Engineer: The target is a cytidine/deoxycytidylate deaminase-like protein from Gallaecimonas pentaromativorans.

Target sequence: MPVIVRHLTPNNALQPGYATAQVLAQETVLHFAAVRGTNVGIGPASCCAALAVQPTHQFPALPGQGFGVAFGNSQVAAGGLDQGPVGNHAERCALTAAGNNHLALTNPAVMFVELAPCNGCLNWLEGNGGGVANPYDFGPHGDTLNVWYAFDYPDVNQALQAFHLLPIDQQQAAVALW

Starting binder: DALAFVKENPDGEYILYYFIIRDPRTGRDRMVQVLYDSEGRYVVGFIMLAEEGREILEKIREEHPDRVRVIFKRARQ

Predicted structure:
């Protein structure tokens, strides 16, 4: 019932939300390429997350999809601001933004995040931790959140940074292999 | 989209950054619209076709010029 974390690779193609996660990953490439142009604390090491949501007037369905998207971004340098009250983690920002806009999630609930969630973020996602609480219930009696990631957290910034420095079409080509 | 968000949050003031980027999957230009609040905090982001985004920005400039500061930025490749 809790948060289930999977690496976005073809080895996991039969798992819940794989196809949705691939779409979210492609949208994340476009989103991040655009927002890093601000240069206000969003750089190659910044993480991005995308959460599938039921469409609304504000958050319409993506072309050819039955779901909309809510994004979150991490901040890696002073001077840039990319989160609300829950701090600087992309997955927390995405869920907080969706909750603040009263968005319903898809069934199954699916999030793509570029970096595997750390233990602190996993605890927060499941309803534990300090500060502003997760607006959605993924605890023992709540819904299941399917979290798909691209890069492992412990070696985190070199692989993600190298990916973000590729031209956008090469980033999209890499995502298509996941 | 950003216009819908601004209408539904009538007391807010925002900085809207927008970027235009070619989507190599489809060959079509996409626009990303990112809203920051008056304190510079990230609020929300939207992505759409560039033509649709331009229409949205025109309406924001017409209807909410005092509540939204619109800033064009080039996307990084």

All structures and binding effects here are computed, not measured.

Is I47T+E52T an improvement or a regression over the starting binder?

Analyst: A predicted improvement, so it becomes the template. On the binder's third strand, Ile47 lies against target Leu30 and Phe71. The smaller Thr47 keeps only Phe71, while binder Ile21 and Val32 pick up Leu30. Position 52, in the second helix, makes no steady contact either way. Neither swap can be credited alone.

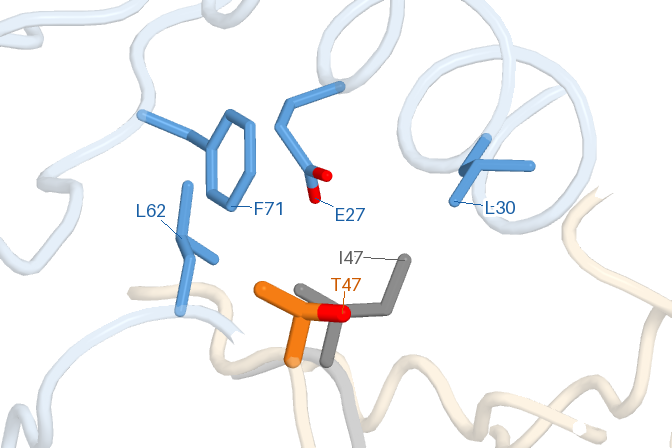
I47T near target Glu27, Leu30, Leu62 and Phe71, with the old side chain gray, the new one orange and target residues blue. These views use one predicted model apiece and draw its polar contacts as dashes; a bond that most other predictions lack is treated as absent in the text.

Engineer: Is R22Y likely to harm binding?

Analyst: No, likely beneficial, and it joins the template. On the first strand, Arg22 only grazes target Gln172, and Tyr22 only grazes Leu30. The pose shifts, bringing binder Phe5 against target Asn100 and letting binder Glu8 hydrogen-bond to His102. The gain may come from that repositioning.

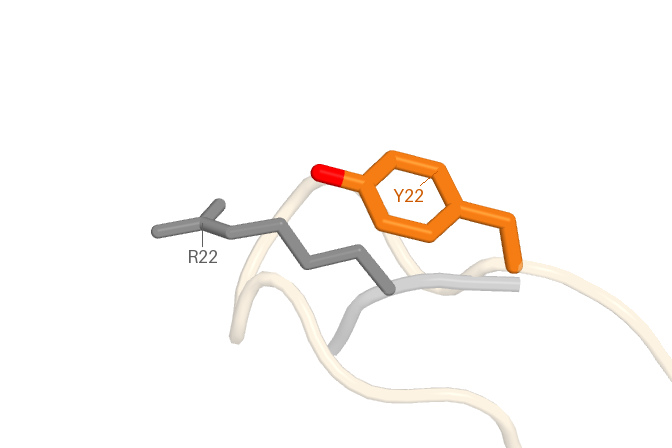
R22Y, with no target residue close enough to draw.

Engineer: Would swapping in M48L be an upgrade?

Analyst: No, a predicted downgrade. Both side chains sit on the third strand against target Pro60, so the contacts don't explain it. Perhaps flexible, unbranched methionine fits there better.

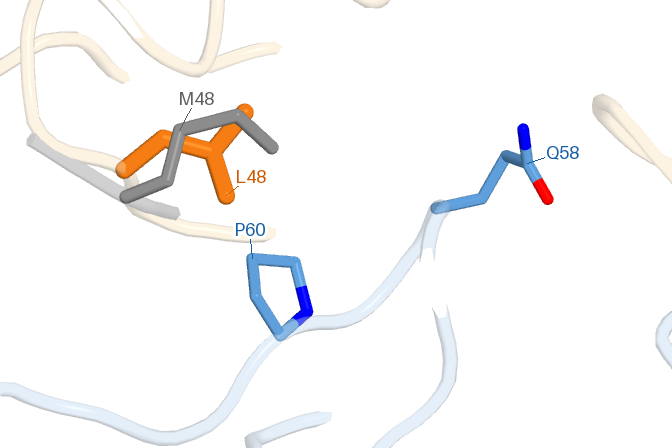
M48L near target Gln58 and Pro60.

Engineer: Is I15T+Y17Q+R74K an improvement or a regression?

Analyst: A large predicted improvement, and all three carry forward. None of the old residues holds a steady contact. On the first strand, Thr15 stays clear and Gln17 brushes target Asn39, while loop residue Lys74 brushes Thr38. New hydrogen bonds link binder Tyr36 to target Asn39 and the binder's Gly40 backbone to Gln75. The benefit may be indirect, and no swap is isolated.

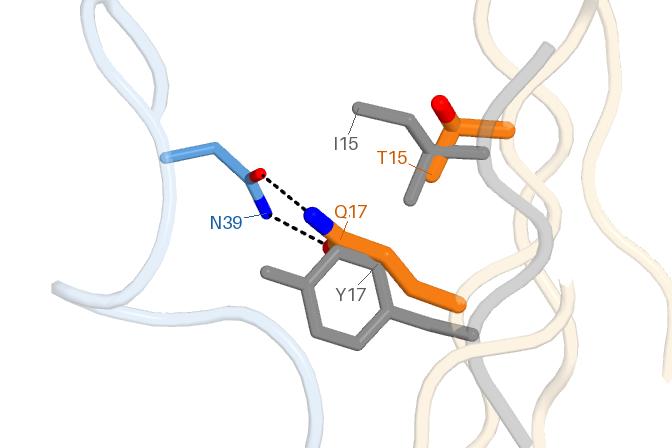
Y17Q and I15T, with target Asn39.

Engineer: Is M48I likely to be harmful?

Analyst: Yes, likely harmful. Ile48 still meets target Pro60, but binder Tyr42 trades target His31 for a hydrogen bond to the Phe71 backbone. Both branched replacements fall behind methionine, suggesting that shape matters beyond hydrophobicity.

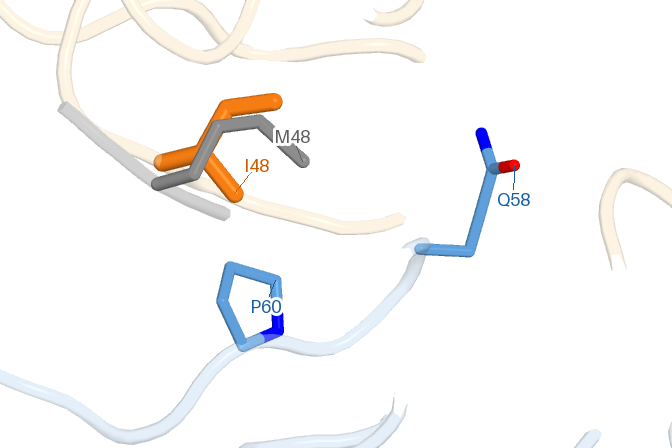
M48I near target Gln58 and Pro60.

Engineer: Would F5Y+T47S+R76A be an upgrade?

Analyst: No, a large predicted downgrade. In the first helix, Tyr5 keeps target Asn100 but loses Asn101. Ser47 keeps Phe71 and adds a hydrogen bond to Glu27. Near the binder's end, Ala76 lacks the backbone hydrogen bond Arg76 makes to target Arg36. The added bond apparently doesn't compensate, though the blame can't be divided.

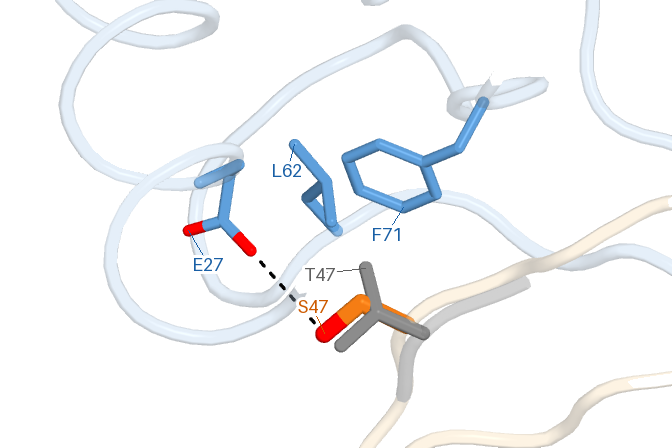
T47S near target Glu27, Leu62 and Phe71.

Engineer: Is R25N+V44F an improvement or a regression?

Analyst: A large predicted regression. Loop residue Arg25 lies along target Gln26 and Gln172, hydrogen-bonding to both. The shorter Asn25 keeps the Gln26 bond and touches Gln172, but loses the rest. On the third strand, Phe44 meets target Phe59 and Ala97 just as Val44 does. Lost reach or added bulk could be responsible.

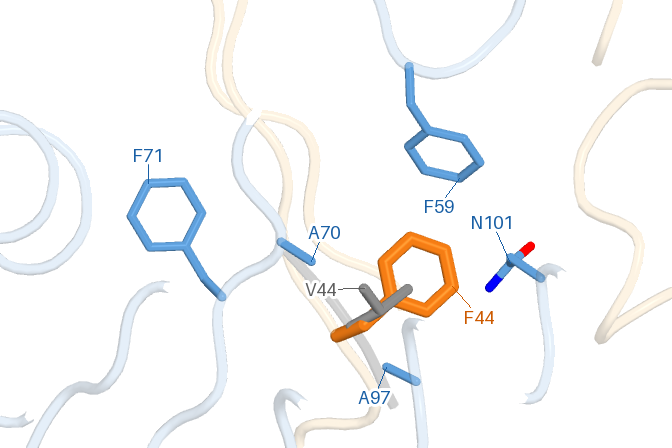
V44F among target Phe59, Ala70, Phe71, Ala97 and Asn101.

Engineer: Is R30K+G45S likely to be harmful?

Analyst: Yes, likely very harmful. On the second strand, Arg30 forms a salt bridge with target Glu27 and rests on Leu30 and Pro63. Lys30 keeps the charge but hardly reaches Glu27 or Leu30. Gly45 pairs backbone to backbone with target Phe71, whereas Ser45 bonds to His31 instead, and the pose shifts. Either lost anchor could explain the drop.

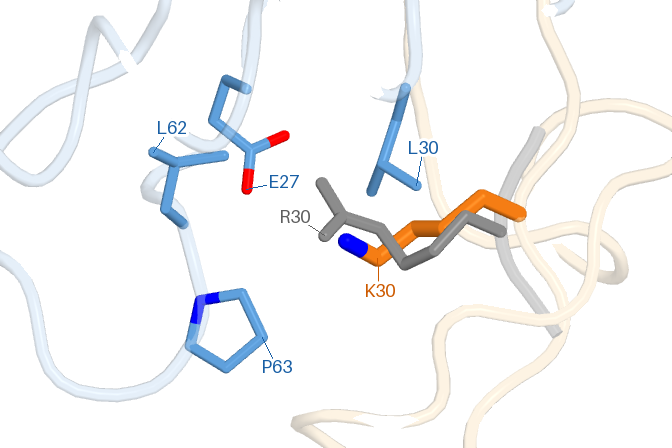
R30K near target Glu27, Leu30, Leu62 and Pro63.

Engineer: Would E63K be an upgrade?

Analyst: No, a large predicted downgrade. Neither residue at this second-helix position touches the target steadily, so direct contacts don't explain it. Binder Tyr36 loses its bond to target Asn39, hinting that the charge reversal acts indirectly.

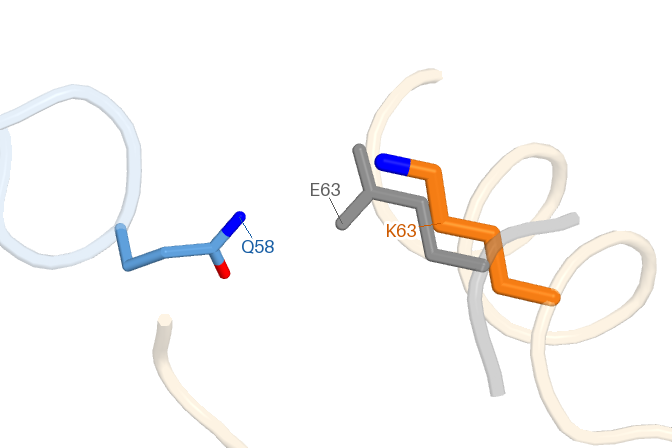
E63K, with target Gln58.

Engineer: Is Q17N+F46I an improvement or a regression?

Analyst: Neither; it is predicted to perform on par, and the template stays. Asn17 gives up a faint touch on target Asn39. On the third strand, Ile46 keeps target Phe59 but loses Gln58, so the aromatic ring may be dispensable. The bond from binder Gly40 to target Gln75 also goes, so its loss alone is a poor explanation for setbacks elsewhere.

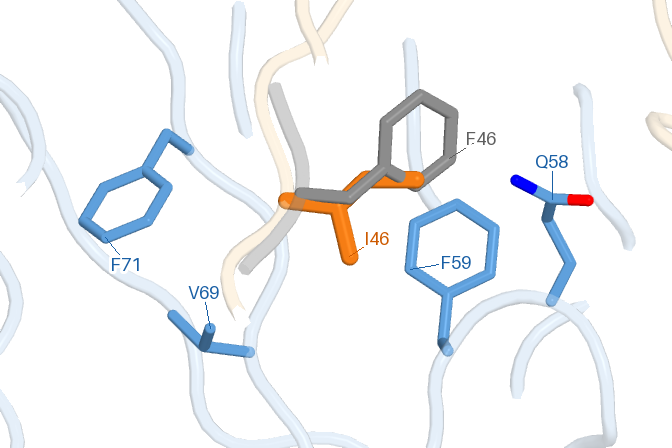
F46I near target Gln58, Phe59, Val69 and Phe71.

Engineer: Is R25Y+T47D likely to be harmful?

Analyst: Yes, likely very harmful, and the binder can't be placed reliably, so its new contacts are unknown. Tyrosine might not reproduce Arg25's bonds to target Gln26 and Gln172. Aspartate would put a negative charge where Thr47 meets target Phe71, near acidic Glu27. Both explanations are conjecture.

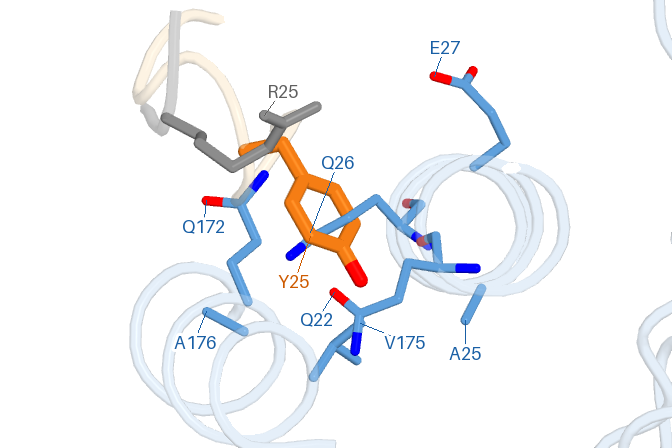
R25Y laid onto the template's pose, near target Gln26, Glu27 and Gln172.

Engineer: Would L3E+F19Y+I56Y be an upgrade?

Analyst: No, a large predicted downgrade. Near the binder's start, Leu3 grazes target Gln58 and Asn101, and Glu3 only Gln58. On the first strand, Tyr19 keeps Phe19's contacts with target Ala34, Val35 and Thr38, but brings a hydroxyl to a mostly nonpolar patch. In the second helix, Tyr56 keeps Gln58 and loses Pro60. Binder Val44 also leaves target Phe59. Any of the three swaps could contribute.

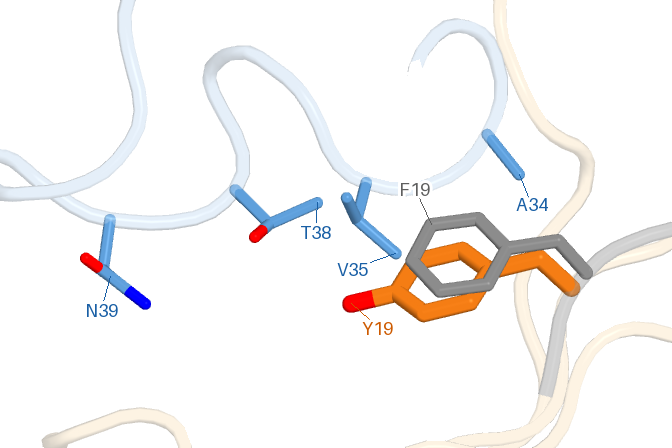
F19Y near target Ala34, Val35, Thr38 and Asn39.

Engineer: Is A2P an improvement or a regression?

Analyst: A large predicted regression. Both residues touch target Gln58 from the binder's opening loop, while distant binder Tyr42 loses its bond to target His31. Proline's rigid backbone might change how the binder sits.

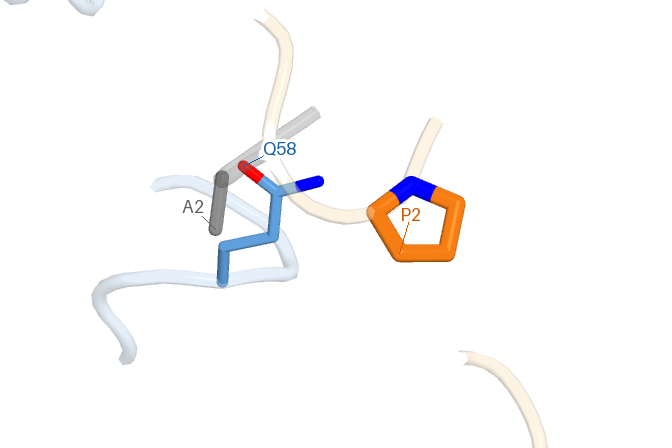
A2P beside target Gln58, with the old binder laid onto the new pose.

Engineer: Is A2R likely to be harmful?

Analyst: Yes, likely harmful, though less so than proline. Arg2 also keeps target Gln58, and in both variants binder Pro24 leaves target Gln172. Local contacts don't explain either result, but small, unconstrained alanine may suit this edge best.

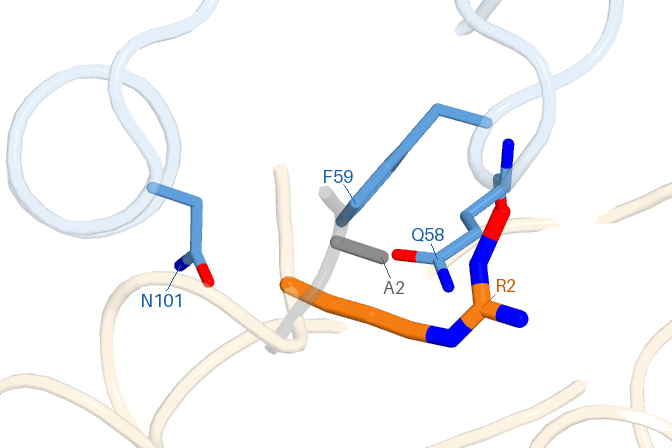
A2R near target Gln58, Phe59 and Asn101.

Engineer: Would Q17E+G40F be an upgrade?

Analyst: No, a large predicted downgrade. Glu17 no longer brushes target Asn39. Phe40 loses glycine's backbone bond to target Gln75 and gains no steady contact, while nearby binder Tyr42 leaves target His31. This loop may need glycine's flexibility, though the new charge at 17 could also matter.

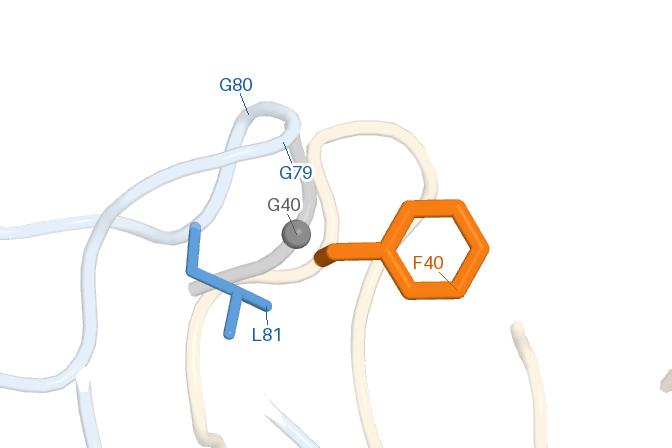
G40F, with target Gly79, Gly80 and Leu81.

Engineer: Is V44D+G45S+I56L an improvement or a regression?

Analyst: A large predicted regression, with no dependable placement of the binder. In the template, Val44 rests on target Phe59 and Ala97, Gly45 pairs with Phe71, and Ile56 touches Gln58 and Pro60. Aspartate would plausibly bury a charge, and serine might disturb the pairing again, but neither effect is isolated.

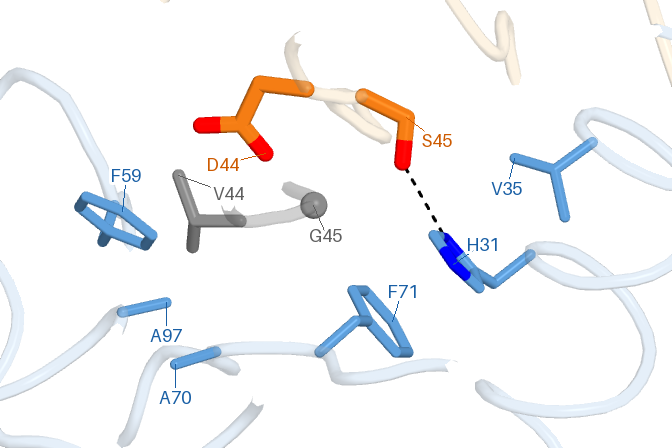
G45S and V44D near target His31, Val35, Phe59, Ala70, Phe71 and Ala97.

Engineer: Which design comes out best overall?

Analyst: The one carrying I15T+Y17Q+R22Y+I47T+E52T+R74K. It is predicted to bind far better than the start, with a confidently modelled interface.

Final binder: DALAFVKENPDGEYTLQYFIIYDPRTGRDRMVQVLYDSEGRYVVGFTMLAETGREILEKIREEHPDRVRVIFKKARQ

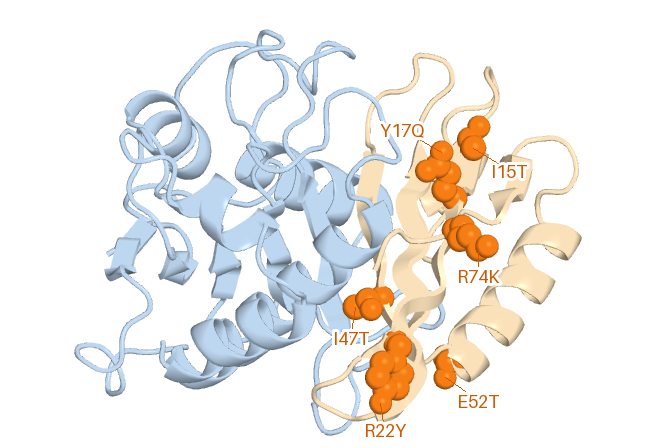
The final complex, with the target pale blue, the binder pale orange and changed side chains as orange spheres.

Engineer: What does this target want from a binder?

Analyst: The predictions favor a third strand that pairs with target Phe71 through Gly45. Around it, they favor compact, nonpolar Val44 on target Phe59 and Ala97, a hydrophobic residue at 46, and threonine at 47. Flexible Met48 and aliphatic Ile56 cover target Pro60.

Elsewhere, they favor binder Phe19 on target Ala34 and Val35, Phe5 on Asn100 and Asn101, and Tyr36 and Tyr42 hydrogen-bonding to Asn39 and His31. Long arginines suit the polar edge, with binder Arg25 reaching target Gln26 and Gln172, and Arg30 reaching Glu27. The favored swaps mostly make little direct contact, and may help by settling the pose.

The clearest things to avoid are leucine or isoleucine at binder position 48, proline or arginine at 2, and lysine at 63. Less certainly, since these swaps come in combinations, the predictions disfavor aspartate at 44 or 47, replacing Gly40 or Gly45, and giving up Arg25 or Arg30.